# Fitting a helical minibinder to a DUF4304 protein

This site on a bacterial DUF4304 domain-containing protein asks a binder to handle several kinds of chemistry at once. Its strands mix small hydroxyl groups with aromatic and aliphatic side chains, an acidic loop leads into a hydrophobic patch, and charges of both signs lie nearby.

Target sequence: MNGQDFTRIAGQAFAPFLRELGFIEQPTQISGRAYHANFVGKGHTLSVSFEPGDDYFSIMLLTNGADDLASIDDRAKTPRLSDLNARYAALISHSEREANEKYFAGVIANHPFERQLLKFAKELRLVLPKHLT

Starting minibinder, 66 residues: GELERRLKEGVFQILIALAHELEREYQKAKREGEDPEEVARRVLAGLRAYLQSPEGQAHALSLALQ

In silico complex, binder last:
């Protein structure tokens, strides 16, 4: 998945529901070997990263104004998507999961990595609102 | 003032990228059977040193002046 494909799928899968939650998409960044899609709002940054060389995805919710890496290492302050899933997945009803699938029905993901990002967006849309409430 | 606020924003942009690097190394340690907390501490120390280095400070200033 190249940078154009990453920017497209991040903008199509993540940006719409994050905007509904008050997060605004920033320009895609390249840092070293990774692409980053950052969404800013509510005193937080939701950051989606993909490193093509290692086929590695990372999604985390940072608090704006964090000034050291120790607070970022603290998963209570800077949860990763997996932390949010572990905390909130049991609170998600079957009907919410069904509606969530319909919400993303128009997003086209033709590459395995695009499908993986879409899967993460689906997970995030279910759990992030529970965390922000 | 304004420059100080922009410097903080530049540092935060660098921190985002470094946070993802830290997470990647943590998960790599888990997959490879290493102690992920020890690996994370070592990587964190190196990344913190970068942020304090002339190179890291120049990077943050460059972002602040854009």
């Amino acid at each position: 998945m190249n940078g154009q494909d990453f920017t497209r799928i991040a903008g199509q899968a993540f940006a719409p529901f994050l905007r509904e939650l008050g997060f605004i998409e920033q320009p895609t960044q390249i840092s070293g070997r990774a692409y980053h899609a950052n969404f800013v709002g509510k005193g937080h940054t939701l950051s989606v990263s993909f490193e093509p060389g290692d086929d590695y995805f990372s999604i985390m919710l940072l608090t704006n104004g964090a000034d050291d890496l120790a607070s970022i290492d603290d998963r209570a302050k800077t949860p990763r998507l997996s932390d949010l899933n572990a905390r909130y997945a049991a609170l998600i009803s079957h009907s919410e999961r069904e509606a969530n699938e319909k919400y993303f029905a128009g997003v086209i993901a033709n590459h395995p990595f695009e499908r993986q990002l879409l899967k993460f967006a689906k997970e995030l849309r279910l759990v992030l609102p529970k965390h922000l409430t | 003032g304004e420059l100080e606020r922009r410097l903080k924003e530049g540092v935060f942009q660098i921190l985002i990228a470094l946070a993802h690097e830290l997470e990647r190394e943590y998960q790599k340690a888990k997959r490879e059977g290493e102690d992920p907390e020890e690996v994370a501490r070592r990587v964190l120390a190196g990344l913190r040193a970068y942020l304090q280095s002339p190179e890291g400070q120049a990077h943050a200033l460059s972002l602040a002046l854009q």

All structures and binding outcomes here are computational estimates, and none has been measured.

The binder's first helix makes most of the starting contacts. Its Phe12 rests on the target's Thr45, Asn64 and Ala66, its His20 lies against the strands, and its Glu23 and Arg24 form salt bridges. Leucines from the first two helices gather around target Leu69. Each step makes one or more replacements in the incumbent, meaning the best design so far.

## The charged side and middle of the first helix

The first step, E23R/Q27N, is predicted to bind worse and is dropped. Binder Glu23 forms salt bridges with target Arg75 and Arg80. Arginine finds a new partner in target Asp73, but brings positive charge close to both arginines. Binder Asn27 still touches target Tyr56 and adds a hydrogen bond to it. Repulsion is the likely problem, though the two replacements are not tested separately.

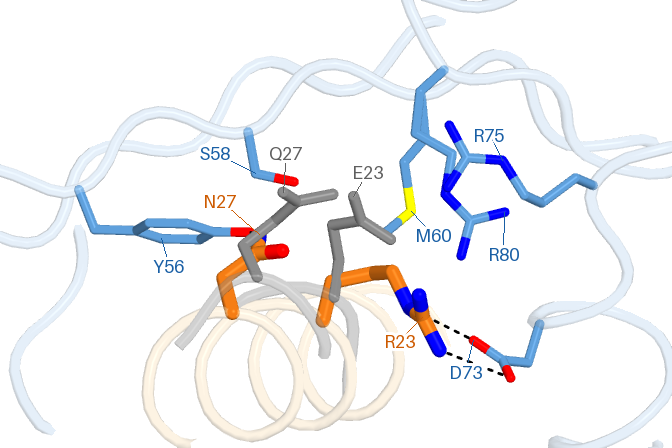
E23R/Q27N, with old side chains in gray, new ones in orange, and target residues including Tyr56, Asp73, Arg75 and Arg80 in blue. The close-ups each come from a single predicted structure, whose polar contacts are dashed; some don't hold up in repeat predictions, and the text doesn't count them.

A17L/L22Q leaves predicted binding about the same, so the incumbent stays. Binder Leu17 reaches target Ser31 and His36, which alanine only grazes, while Gln22 trades packing against target Asp73 for a hydrogen bond. The binder also loses contacts at Ile16 and Leu47, so gains and losses may cancel.

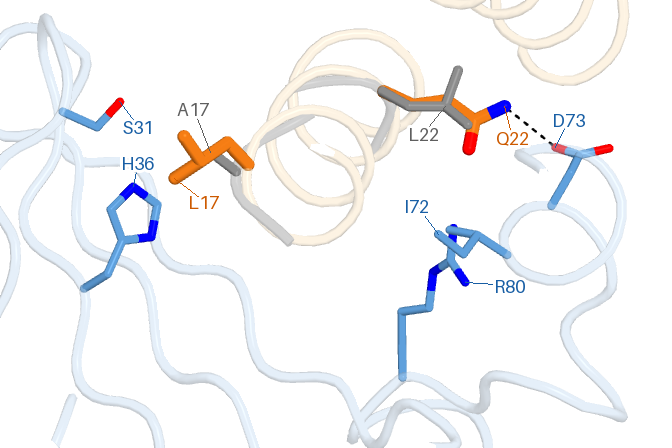
A17L/L22Q beside target Ser31, His36, Ile72 and Asp73.

With A19G/A58E, no real change is expected, and neither is kept. Removing the methyl group of binder Ala19 gives up most of its contact with target Met60 and Ile72. Position 58, in the binder's third helix, has no lasting contact with the target as either residue.

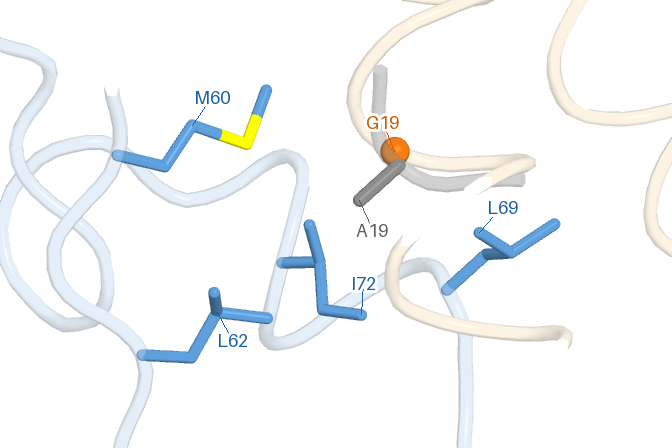
A19G facing target Met60, Leu62, Leu69 and Ile72.

## The acidic loop and the hydrophobic patch

L15H/Y26V is predicted to bind about as well as the incumbent, which remains. Binder Leu15 lies across target Asp67, Asp68, Leu69 and Ile72. Histidine keeps Asp67 and Leu69 and hydrogen bonds to the target backbone at Ala66, perhaps making up for the lost packing. Binder Tyr26 only brushes target Arg75, so valine has little to forfeit.

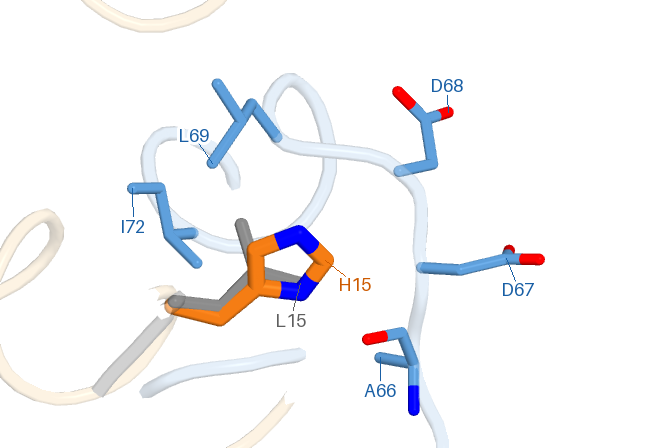
L15H against target Ala66, Asp67, Asp68, Leu69 and Ile72.

L15M also comes out level in the prediction and is set aside. Methionine covers the same target residues as leucine, plus Ala66. A flexible hydrophobic chain seems to be an adequate substitute, with no evident reward for its extra reach.

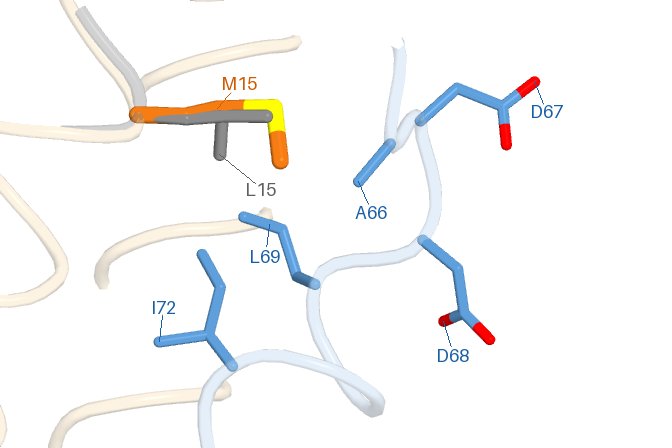
L15M alongside target Ala66 through Leu69 and Ile72.

On its own, A19G is expected neither to help nor to hurt, and alanine stays. Contact with target Met60 and Ile72 fades again, while binder Glu23 settles against Met60, which may compensate.

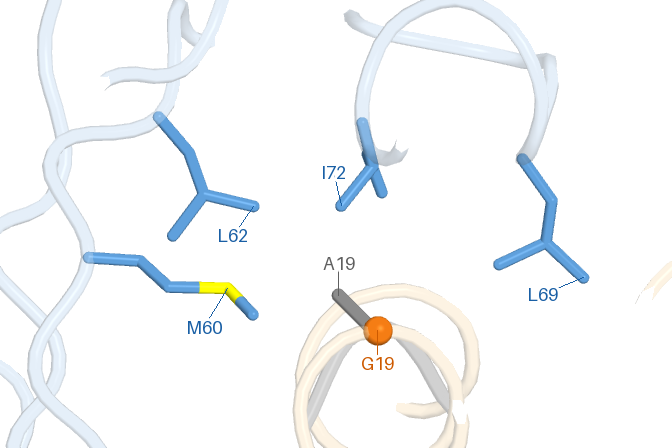
A19G near target Met60 and Ile72.

## Across the strands and their edges

Reversing a charge with R24E makes little predicted difference and is not adopted. Binder Arg24 pairs with target Glu51 and Asp54, whereas glutamate puts a negative charge beside both. Packing and a backbone hydrogen bond with target Tyr56 survive. These salt bridges apparently contribute little, as often happens when water can compete for the charges.

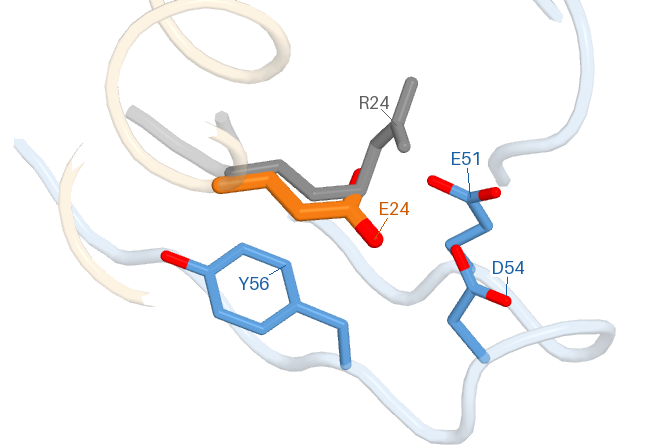
R24E next to target Glu51, Asp54 and Tyr56.

Predicted binding holds steady with Q13F, leaving the incumbent in place. Binder Gln13 hydrogen bonds to target Gln29. Phenylalanine leans on that residue instead and has a backbone hydrogen bond with it, suggesting that the binder's side-chain amide is dispensable.

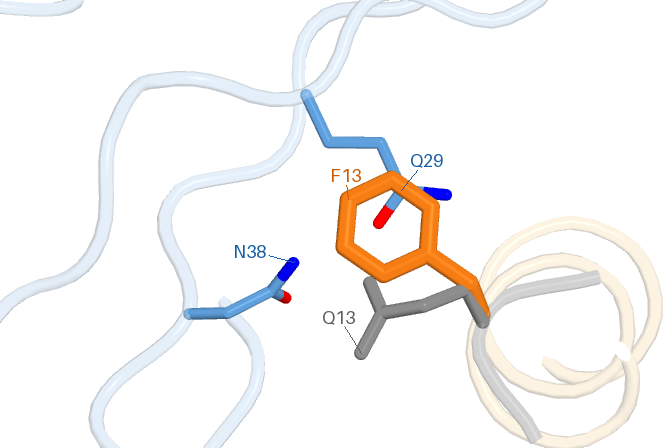
Q13F with target Gln29 and Asn38.

F12P/H20L is predicted to bind far worse and is discarded. Proline leaves only a glancing contact with target Ala66 where the phenyl ring also covers Thr45 and Asn64. Binder His20 sits among target His36, Ser47, Ser49, Ser58 and Met60, hydrogen bonding to Ser47 and Ser58. Leucine retains some packing, but its side chain cannot make those bonds. Either loss could be costly, and this step cannot divide the blame.

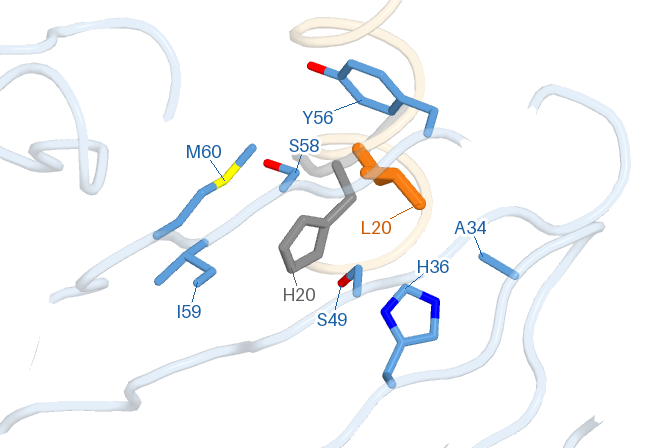
H20L among target His36, Ser49, Tyr56, Ser58 and Met60.

## The binder's second helix

Trimming a side chain with L44G has no appreciable effect on modelled binding and is not carried forward. Binder Leu44 nestles against target Leu69, which glycine hardly reaches. Other binder leucines still surround Leu69, and binder Arg48 joins them, so this contact may be redundant.

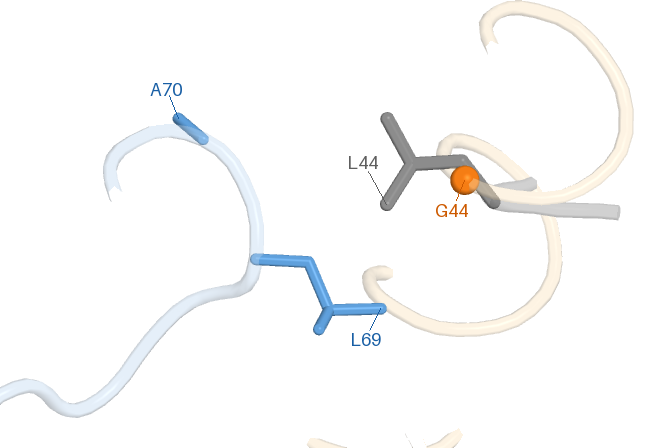
L44G opposite target Leu69 and Ala70.

A45E is likewise predicted to be neutral, and the starting design remains the incumbent. Neither alanine nor glutamate at this binder position makes sustained contact with the target, so the new charge has no obvious partner there.

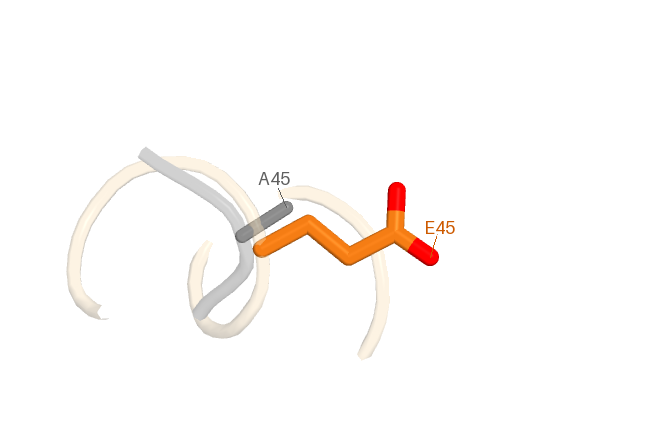
A45E on the binder, with no target residue near enough to be drawn.

## Along the contact face of the first helix

A17P is expected to help, and it gives a new incumbent. Where binder Ala17 only skims target Ser31 and His36, the proline ring presses against both and against Gln29. Binder Val11 and Phe12 also gain contacts with the target loop, although Leu18 slips off target Leu69. Proline usually strains a helix because it lacks a backbone amide hydrogen. Here its compact ring, or a local adjustment of the helix, may improve the fit.

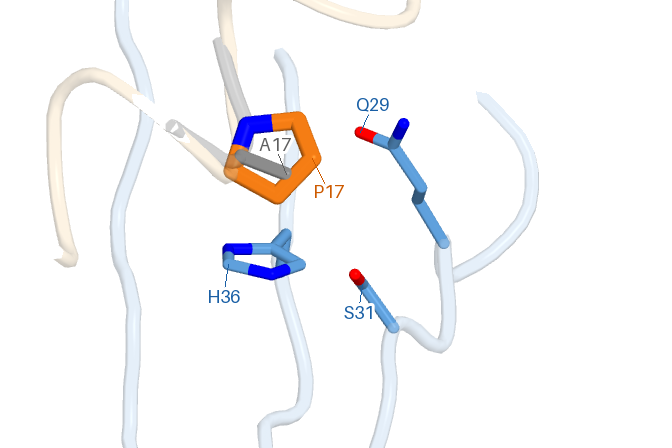
A17P beside target Gln29, Ser31 and His36.

On that background, L15Y is expected to hurt, so leucine is retained. Tyrosine keeps contact with target Asp67, Leu69 and Ile72, adds Ala66, and hydrogen bonds to the backbone of Asp67 and Asp68. However, binder Val11 loses target Asp67, Phe12 loses target Ala66, and Glu37 comes near the like charge of target Asp73. Since histidine and methionine are tolerated in earlier steps, the larger ring may be displacing its neighbors.

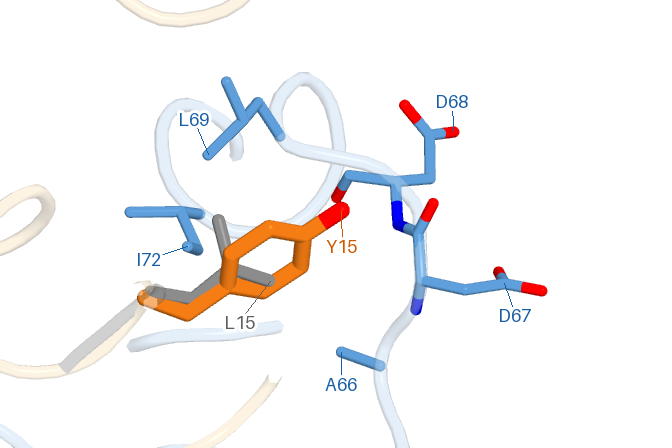
L15Y against target Ala66, Asp67, Asp68, Leu69 and Ile72.

The prediction for R24I is essentially unchanged, and arginine stays. Isoleucine still touches target Tyr56 but gives up the backbone hydrogen bond and the salt bridges to Glu51 and Asp54. Binder Lys28 pairs with Asp54 instead. Together with R24E, this suggests that position 24 need not be positive.

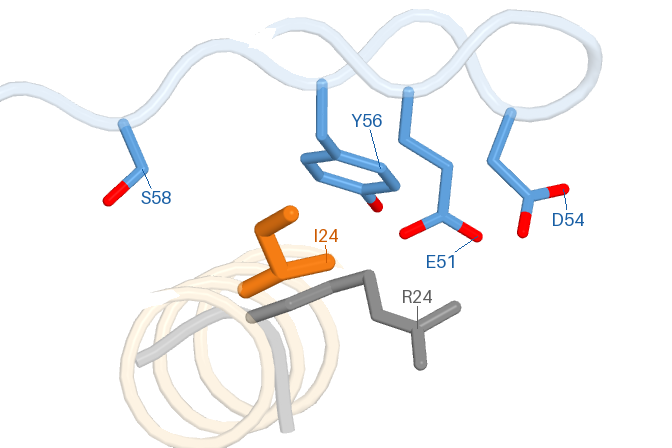
R24I near target Glu51, Asp54, Tyr56 and Ser58.

L18M/A19P is predicted to bind better, and both replacements enter the incumbent. Binder Met18 makes proper contact with target Leu69, which Leu18 now scarcely reaches. Pro19 sits on target Met60 and Ile72 just as alanine does. Nearby contacts shift too, with binder Phe12 gaining target Ile72 and Leu22 losing target Asp73. Restored packing around Leu69 is a plausible cause, but this step isolates neither replacement.

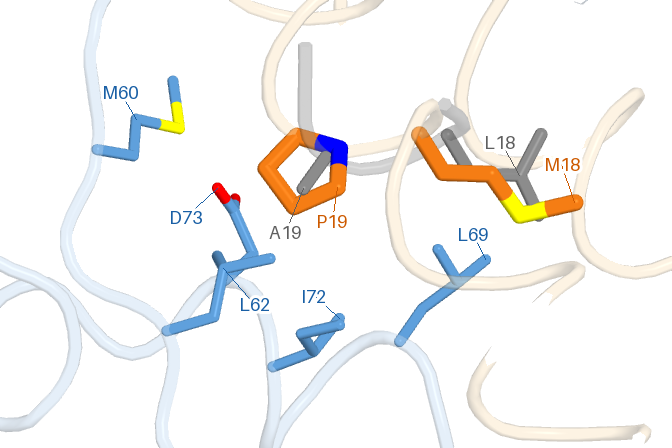
L18M/A19P facing target Met60, Leu62, Leu69 and Ile72.

F12Q/P17A is expected to hurt badly and is rejected. In the incumbent, binder Phe12 spreads over target Thr45, Thr63, Asn64, Ala66 and Ile72, whereas glutamine touches only Asp67. Alanine at 17 meanwhile surrenders proline's close fit against target Gln29, Ser31 and His36. Undoing the earlier gain probably accounts for part of the drop, and losing the broad aromatic surface may add to it.

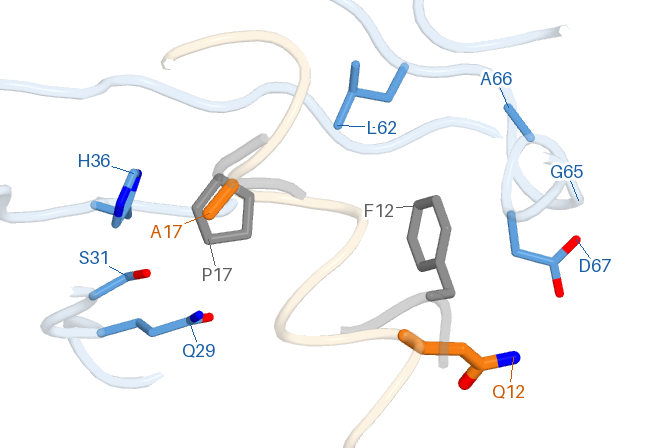
F12Q/P17A with target Gln29, Ser31, His36, Ala66 and Asp67.

## Around the target's Leu69 and Met60

Better binding is predicted for P19A/L47F, which becomes the incumbent. Binder position 19 returns to alanine and keeps target Met60 and Ile72, while Phe47 takes over leucine's contact with target Leu69. Binder Leu22 gains target Ile72 and Asp73, and Glu23 gains a salt bridge to target Arg75, though Phe12, Ile16 and Pro17 lose some packing. A larger surface against Leu69 or a more relaxed first helix could be responsible, and the contacts do not settle which.

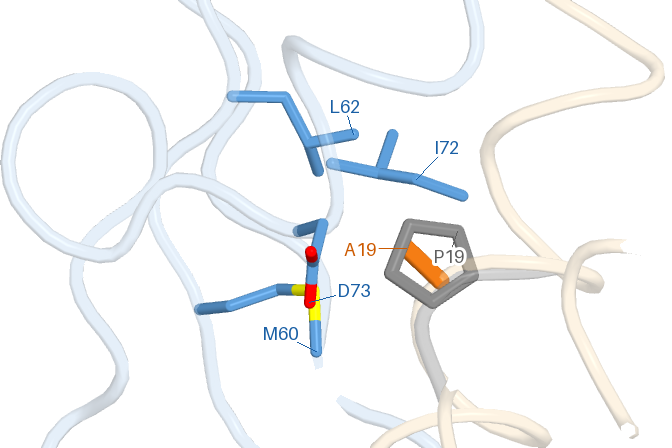
P19A beside target Met60, Leu62, Ile72 and Asp73.

Q13T/H20Q is predicted to bind worse, so the incumbent stands. Binder Thr13 preserves the backbone hydrogen bond with target Gln29. Gln20 still hydrogen bonds to target Ser47 and Ser58, now to their backbones as well, but no longer packs against Ser47. Binder Leu15 also loses target Asp68 and Ile72. Histidine's flat, rigid ring may matter beyond its hydrogen bonds, although threonine, a poor helix former, could share the blame.

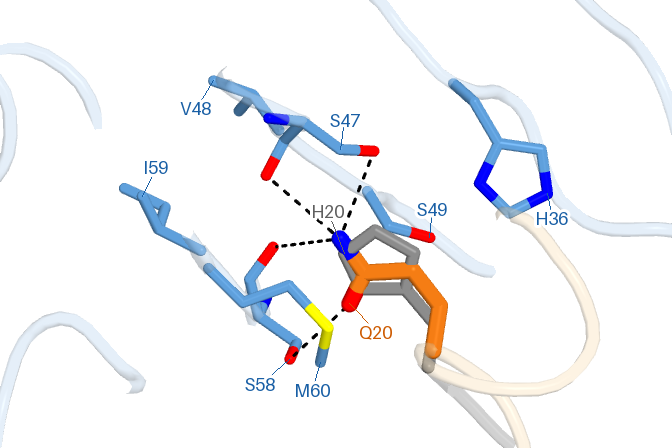
H20Q among target His36, Ser47, Ser49, Ser58 and Met60.

## The interface as a whole

The best design carries A17P/L18M/L47F and is predicted to bind far better than the start, with a confidently modelled interface.

Final sequence: GELERRLKEGVFQILIPMAHELEREYQKAKREGEDPEEVARRVLAGFRAYLQSPEGQAHALSLALQ

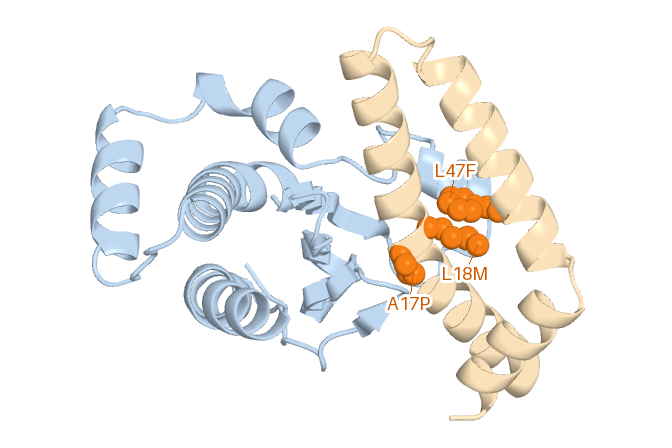
The whole final complex, with the target in pale blue, the binder in pale orange, and side chains that differ from the start as orange spheres.

The predictions favor a binder that keeps Phe12 against the target surface around Thr45, Asn64 and Ala66, and His20 hydrogen bonded to target Ser47 and Ser58. They also favor an acidic residue at 23, facing target Arg75 and Arg80. Every step that replaces one of these three is predicted to bind worse, though each includes a second replacement.

The clearest single predicted gain is proline at binder position 17, against target Ser31 and His36. Around target Leu69, the models prefer a hydrophobic cluster, with leucine or a similarly sized chain at 15, plus Met18 and Phe47, each of which arrives as part of a pair. Binder positions 13, 19, 24, 44 and 45 tolerate the single replacements tried.

The predictions argue against a positive charge at 23, tyrosine at 15, and giving up the rings at 12 and 20. They also caution against chasing extra hydrogen bonds at the expense of neighboring packing.